Mutating a nanobody against a nuclear transport factor 2 family protein

The binder covers a surface made of a helix, the loops flanking it, nearby strands and a second helix near the target's C-terminus. The target is a nuclear transport factor 2 family protein from Bacteroidota, and the binder is a nanobody. All structures and binding effects here come from calculation rather than experiment.

Target sequence: MATNTHLLKKISEEFAKGNLEFSRDYLADDVKWSILGNDTIIGKEQVLEVSKMLQLQSFPVITIKNVVSEGDFVIVESTGEAKTKNGKPYNQTYCDVFWFNNENLQEITTYLDTVLIKEALADS

Starting nanobody: QVQLQESGGGLVQSGGSLRLSCAASRNDARIYGLGWYRQAPGNQRELVASINMLGFTDYVDSVKGRFTISRDIAENTVYLQMNSLNPEDTAVYYCKGLIRYREKLGHYWGKGTQVTVSS

The predicted pose of the binder on its target:
């Protein structure tokens, strides 16, 4: 029941920023990561591999705006700023919903602007 | 089983251009990210450019401004447009992808394509 809210927030913030060093030990073996408009990624190793791929390529500078927690949920609102190869701004907004089973991160849902992604892929 | 195949290599004069392609052997294979690497004789394979499932890209300094990585989601293909080529770009170019096919997520290498830039 009572999980350290500070710990849950920290796990969530570090994952949202792409910093897996802190978060990896808290991923459930069967964790699910759903990114709006994409397939759901299932499994600790698969989530880590996708997250590593994001770190191996250009990543927007992530700024945390708000972190709200209630019970076993943490919600992180953030922005990511980058430029496309054509110099156009890419100003993404994220809402990540983290659900914990005790201290294990069990589900992650990422909401973002899919139109921005489609436009960035067309410019890439 | 999924395989990656490069194409578009060849011989080109200095200052010229080539476009490399990397395609997955299965249309229903999802590419989460892909990198182009190159290996000149006597050197280690080095990353040149990468693109992820969200469209973000990265380049090594020596090719920035000259090379462009892009993807065509409909054709499930990733491209490397190489402009202003010089002889130091001569190498075998490989693609490496993080690919999901049927429930299996893994890294796959292509077999490579030769790029030769003459003076």
């Amino acid at each position: 029941m009572a999980t350290n809210t500070h710990l849950l927030k920290k796990i969530s913030e570090e994952f949202a920023k792409g910093n897996l060093e802190f978060s990896r030990d808290y991923l459930a073996d069967d964790v699910k990561w759903s990114i709006l408009g994409n397939d759901t990624i299932i499994g600790k190793e698969q989530v880590l591999e996708v997250s590593k791929m994001l770190q191996l390529q250009s990543f927007p500078v992530i700024t945390i705006k708000n972190v709200v927690s209630e019970g076993d949920f943490v919600i992180v609102e953030s922005t990511g700023e980058a430029k496309t190869k054509n110099g156009k701004p890419y100003n993404q907004t994220y809402c990540d919903v983290f659900w914990f089973n005790n201290e294990n991160l069990q589900e992650i849902t990422t909401y973002l602007d899919t139109v921005l992604i489609k436009e960035a892929l067309a410019d890439s | 089983q999924v395989q990656l195949q490069e194409s578009g290599g060849g011989l080109v004069q200095s200052g010229g251009s080539l476009r490399l392609s990397c395609a997955a052997s299965r249309n229903d294979a999802r590419i989460y990210g892909l990198g182009w690497y190159r290996q000149a004789p006597g050197n280690q394979r080095e990353l040149v450019a990468s693109i992820n499932m969200l469209g973000f890209t990265d380049y090594v300094d020596s090719v920035k401004g000259r090379f462009t990585i892009s993807r065509d989601i409909a054709e499930n293909t990733v491209y490397l447009q190489m402009n202003s080529l010089n002889p130091e770009d001569t190498a075998v170019y490989y693609c490496k992808g993080l690919i999901r096919y049927r429930e299996k997520l893994g890294h796959y290498w292509g077999k490579g394509t030769q790029v030769t830039v003459s003076s």

Residues are numbered sequentially along each chain, not by an antibody scheme. Every mutation is in the binder, and each variant is built on and compared with the best design so far, the incumbent.

Does D58K + R100L + K104N weaken or strengthen the binder's predicted grip?

Result: It weakens it, and the starting design stays. In that design, CDR2's Asp58 rests against target Gln57, CDR3's Arg100 hydrogen-bonds to the backbone of target Thr40, and binder Lys104 has no lasting contact. The variant cannot be placed reliably on the target. The charge reversal or the loss of arginine's bond could matter, but their effects cannot be separated.

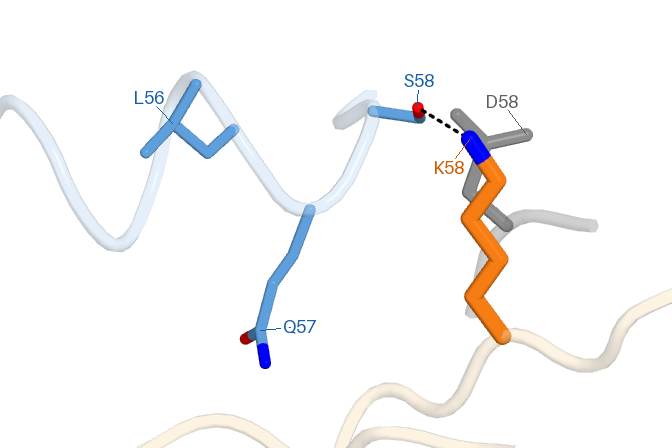
D58K beside target Leu56, Gln57 and Ser58, with the old side chain gray, the new one orange and target residues blue. Dashes in these pictures mark polar contacts in a single prediction; only those that persist from model to model count as bonds in the text.

How does D58Q alter the way the binder recognises the target?

Result: Predicted recognition improves, and D58Q is carried forward. Binder Gln58 keeps the aspartate's contact with target Gln57 and adds hydrogen bonds to the backbone of target Leu56 and Gln57. Glutamine is longer and, unlike aspartate, can donate hydrogen bonds, which probably suits the backbone at this helix end.

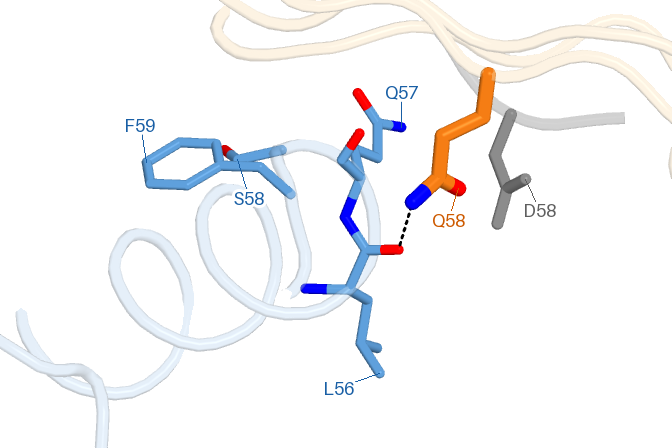
D58Q with target Leu56, Gln57, Ser58 and Phe59.

Is R30Q predicted to be a gain-of-affinity substitution?

Result: No, computed affinity falls sharply, and the incumbent stands. Arg30 in CDR1 hydrogen-bonds to target Asn38 and forms a salt bridge with target Asp39. Neutral glutamine cannot supply that charge pairing, and no dependable complex emerges. This version of the binder seems to rely on the arginine.

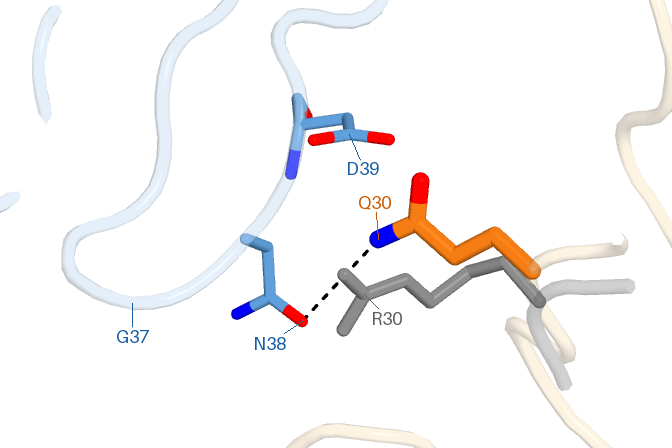
R30Q near target Gly37, Asn38 and Asp39.

After Y32F + Q58K + R100L, does predicted binding go down?

Result: Yes, it goes down a long way, and the variant is dropped. In the incumbent, CDR1's Tyr32 lies against target Ile41 and Val50, while binder Gln58 and Arg100 bond to the target's backbone. The variant removes a hydroxyl, an amide and a guanidinium group together. Its placement is uncertain, and no single mutation can be blamed.

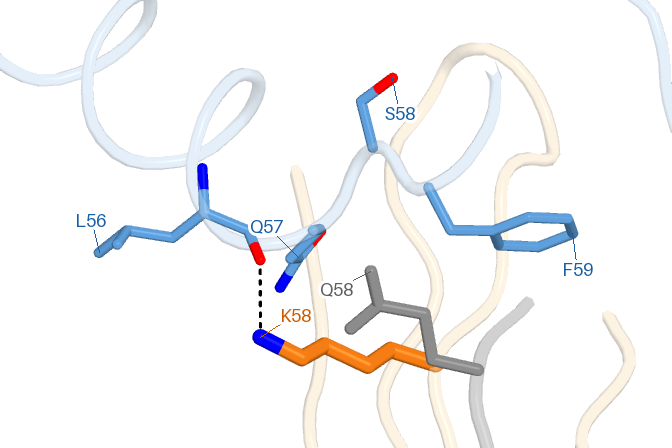
Q58K alongside target Leu56, Gln57, Ser58 and Phe59.

Does G33L loosen or tighten the modelled grip?

Result: It loosens it, so the incumbent stays. Gly33 in CDR1 only grazes target Met53 and Gln57. Leucine adds hydrophobic bulk and restricts the backbone, which this version of the binder may not accommodate. Without a trustworthy model of the complex, the cause remains open.

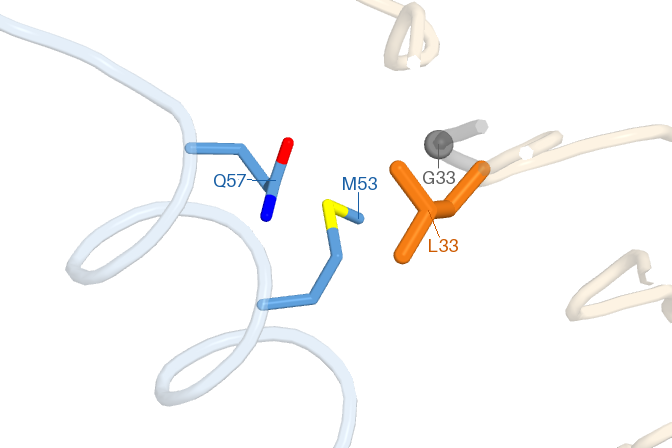
G33L next to target Met53 and Gln57.

What does G55D do to recognition of the target?

Result: Predicted recognition worsens, and glycine is retained. Gly55 in CDR2 brushes target Tyr90, Ile117, Ala120 and Leu121, a largely nonpolar group. The aspartate variant finds no reliable binding position. A carboxylate may be costly to bury here, or the loop may need glycine's flexibility.

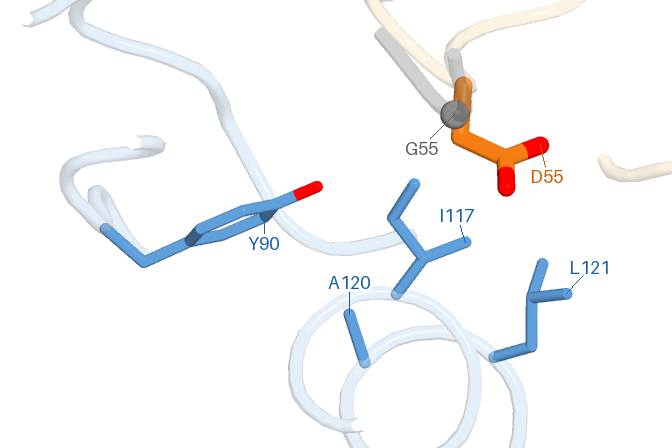
G55D among target Tyr90, Ile117, Ala120 and Leu121.

Does N52D raise predicted affinity?

Result: No, it lowers it greatly, and the incumbent stays. Asn52 in CDR2 sits against target Leu54 and Gln57, whereas the aspartate variant yields no credible complex. The two side chains have nearly the same shape, so the likely trouble is the new negative charge beside a leucine, or the loss of the amide's hydrogen-bond donor.

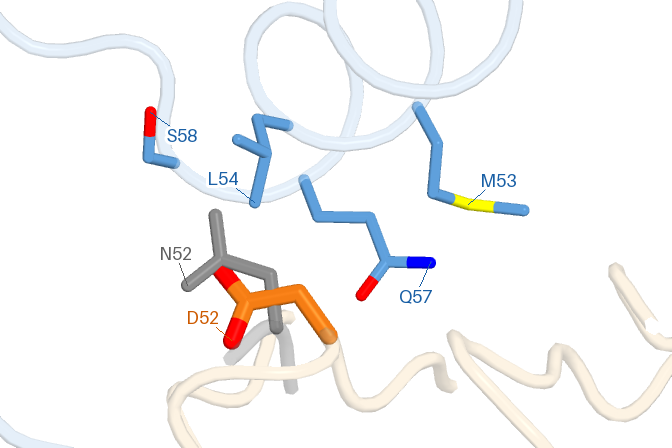
N52D with target Met53, Leu54, Gln57 and Ser58.

With M53F, is binding expected to go down?

Result: No, it goes up in the prediction, and M53F joins D58Q in the incumbent. The binder's Met53, in CDR2, touches target Ile35, Asn38 and Leu54. Phenylalanine keeps these partners and also reaches target Val50 and Met53, suggesting that its flat ring fills this mostly hydrophobic hollow better. The gain comes despite binder Gln58 and Arg100 losing their bonds to the backbone of target Leu56 and Thr40, respectively.

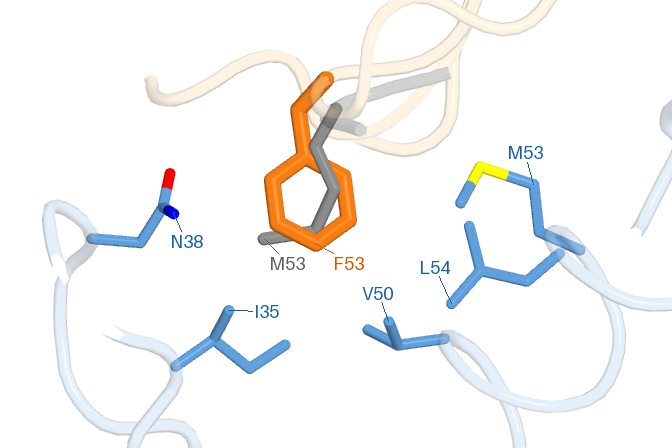
M53F amid target Ile35, Asn38, Val50, Met53 and Leu54.

Is the predicted grip weaker or stronger with R30K + Y32L + F53W?

Result: It is far weaker, and the variant is set aside. The binder adopts a different orientation. Its Lys30 has no steady partner where arginine paired with target Asp39, and its Leu32 merely skims target Leu121 where tyrosine met Ile41 and Val50. Binder Trp53 leaves the hollow for target Gln57, Tyr90, Ile117 and Leu121, with a backbone bond to Ser124. Keeping each residue's broad chemical class evidently does not guarantee the same fit.

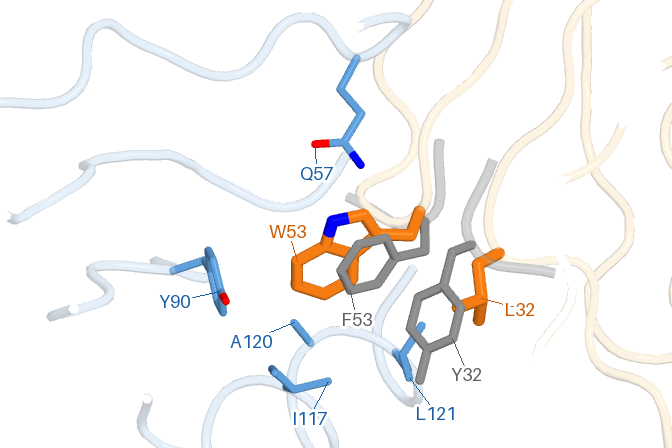
F53W and Y32L with target Gln57, Tyr90, Ile117, Ala120 and Leu121, the old binder laid onto the new pose.

How does Y32F alone affect recognition?

Result: Predicted recognition worsens greatly, so tyrosine stays. Binder Phe32 still meets target Ile41 and Val50 and adds Met53, and binder Asn52 and Arg100 gain hydrogen bonds. Binder Phe56 trades target Ala82 for Phe59. These contacts do not explain the loss, although the comparison suggests that tyrosine's hydroxyl matters.

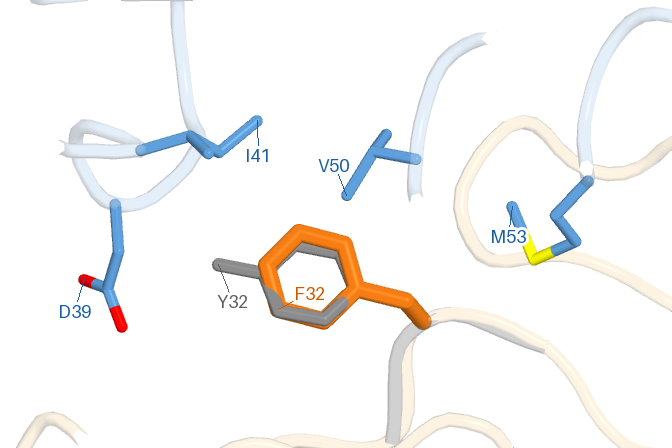
Y32F beside target Asp39, Ile41, Val50 and Met53.

Is R30Q + G33L + R100L a gain-of-affinity combination?

Result: Yes, predicted affinity improves greatly, and all three mutations are carried forward. Binder Gln30 gives up the salt bridge but lies against target Asn38 and Asp39, hydrogen-bonding to the latter's backbone. Binder Leu33 presses on target Met53, which glycine hardly reached. Binder Leu100 settles against target Asp39, where arginine had only glancing contact by this stage. Elsewhere, binder Leu54, Phe56 and Glu103 pick up target Ile117, Phe59 and Ile42, respectively, while binder Phe53 loses target Val50.

R30Q and G33L each did worse alone, before M53F was present, and R100L had appeared only in losing combinations. The mutations may depend on one another or on binder Phe53, so none can take the credit individually.

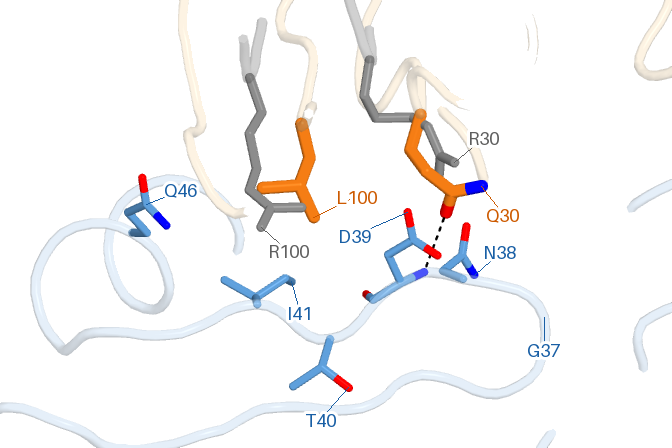
R30Q and R100L with target Gly37, Asn38, Asp39, Thr40, Ile41 and Gln46.

After L33N + Y59S + L98R, does modelled binding drop?

Result: Yes, it drops steeply, and the incumbent holds. Binder Leu33 and CDR3's Leu98 both lean on target Met53, while CDR2's Tyr59 rests against target Lys85. The variant has no dependable placement. Surrounding a methionine with polar and charged groups is a plausible cause, but losing the tyrosine ring could also contribute.

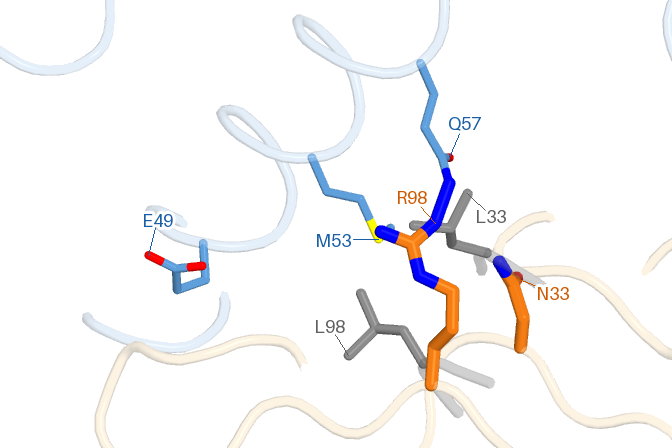
L98R and L33N near target Glu49, Met53 and Gln57.

Does F53W by itself strengthen or weaken the predicted hold on the target?

Result: It weakens it greatly, and phenylalanine is kept. Binder Trp53 touches the same target residues: Ile35, Asn38, Met53 and Leu54. Elsewhere, binder Tyr59 loses target Lys85 and binder Glu103 loses a backbone bond to target Gln46, while other contacts form. The larger ring may fit the hollow awkwardly, though its own contacts do not show this.

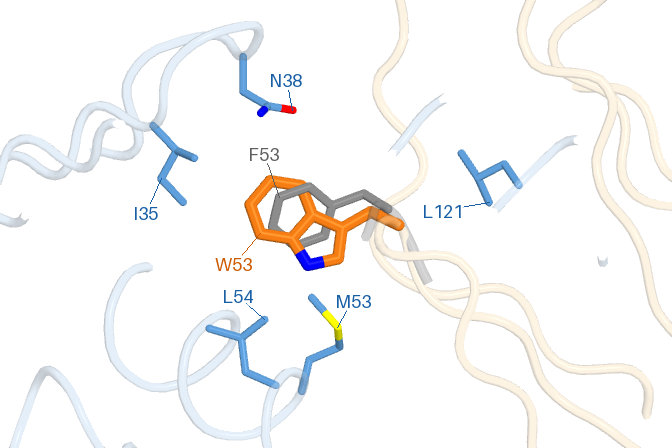
F53W among target Ile35, Asn38, Met53, Leu54 and Leu121.

How does F56V change recognition?

Result: Predicted recognition is essentially unchanged, and the incumbent stays. Phe56 in CDR2 lies against target Phe59, Pro60, Ala82 and Tyr90, whereas valine only just reaches Tyr90. New contacts may compensate, including a bond from binder Gln58 to the backbone of target Gln57 and packing of binder Leu98 against target Glu49. A well-surrounded ring is not necessarily essential.

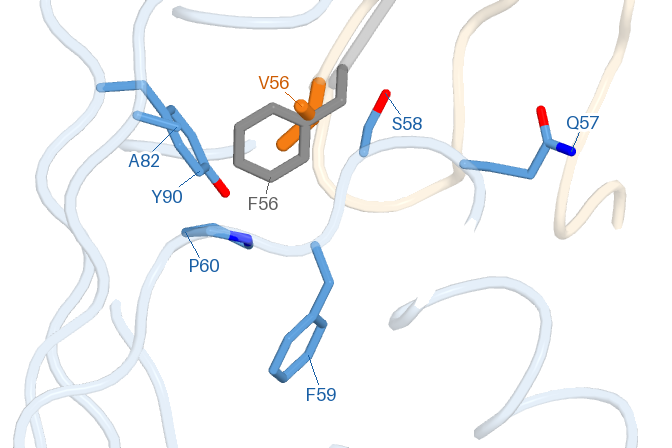
F56V with target Gln57, Ser58, Phe59, Pro60, Ala82 and Tyr90.

Is L98N expected to increase affinity?

Result: No, predicted affinity falls a long way, and leucine stays. Binder Leu98 covers target Met53, while asparagine instead hydrogen-bonds to target Glu49. That bond probably cannot repay the lost hydrophobic contact, a reading consistent with the poor outcome of the combination containing L98R.

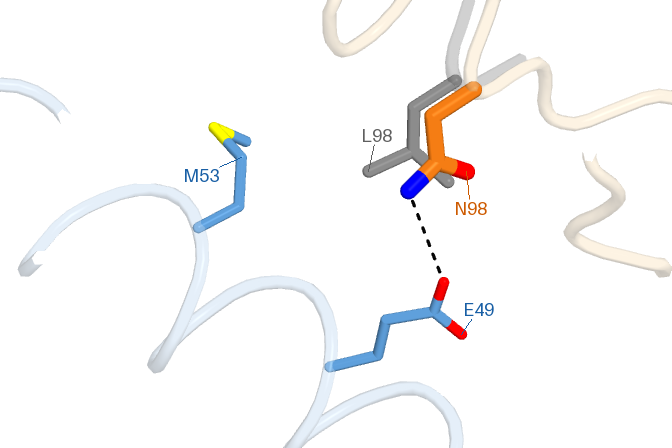
L98N beside target Glu49 and Met53.

The best design overall carries R30Q + G33L + M53F + D58Q + R100L. Its interface is modelled with confidence, and it is predicted to bind far better than the starting nanobody.

Final nanobody: QVQLQESGGGLVQSGGSLRLSCAASRNDAQIYLLGWYRQAPGNQRELVASINFLGFTQYVDSVKGRFTISRDIAENTVYLQMNSLNPEDTAVYYCKGLILYREKLGHYWGKGTQVTVSS

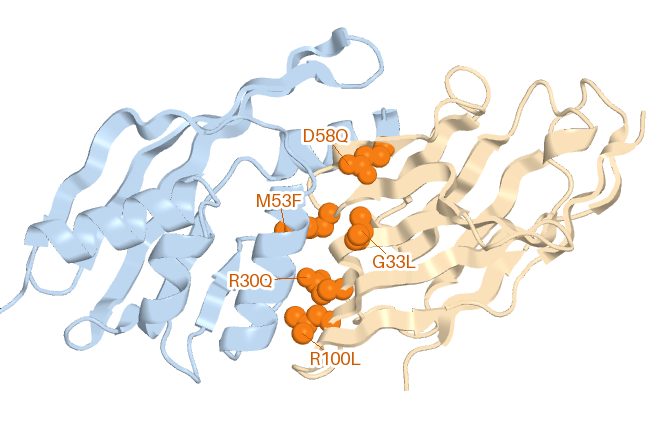
The whole final complex, with the target pale blue, the binder pale orange and side chains that differ from the start as orange spheres.

The predictions favor hydrophobic cover for target Met53 and its neighbours. Binder Tyr32, Leu33, Phe53 and Leu98 all meet that methionine, with Tyr32 extending to target Ile41 and Val50, and Phe53 to Ile35, Asn38 and Leu54. Position 32 does best with tyrosine, 53 with phenylalanine and 98 with leucine.

Around this centre, the models favor neutral amides at binder positions 52 and 58 and glycine at 55. Gln30, Leu33 and Leu100 are favored as a set, in a binder that already has Phe53. Binder Leu54 against target Ile117, framework Arg71 and Ile73 against target Leu121, and binder His107 bonded to target Glu49 also contribute contacts, but were never varied. Position 56 tolerates valine.

The predictions argue against aspartate at binder positions 52 and 55, phenylalanine at 32, tryptophan at 53, and trading the hydrophobic contact at 98 for a polar one.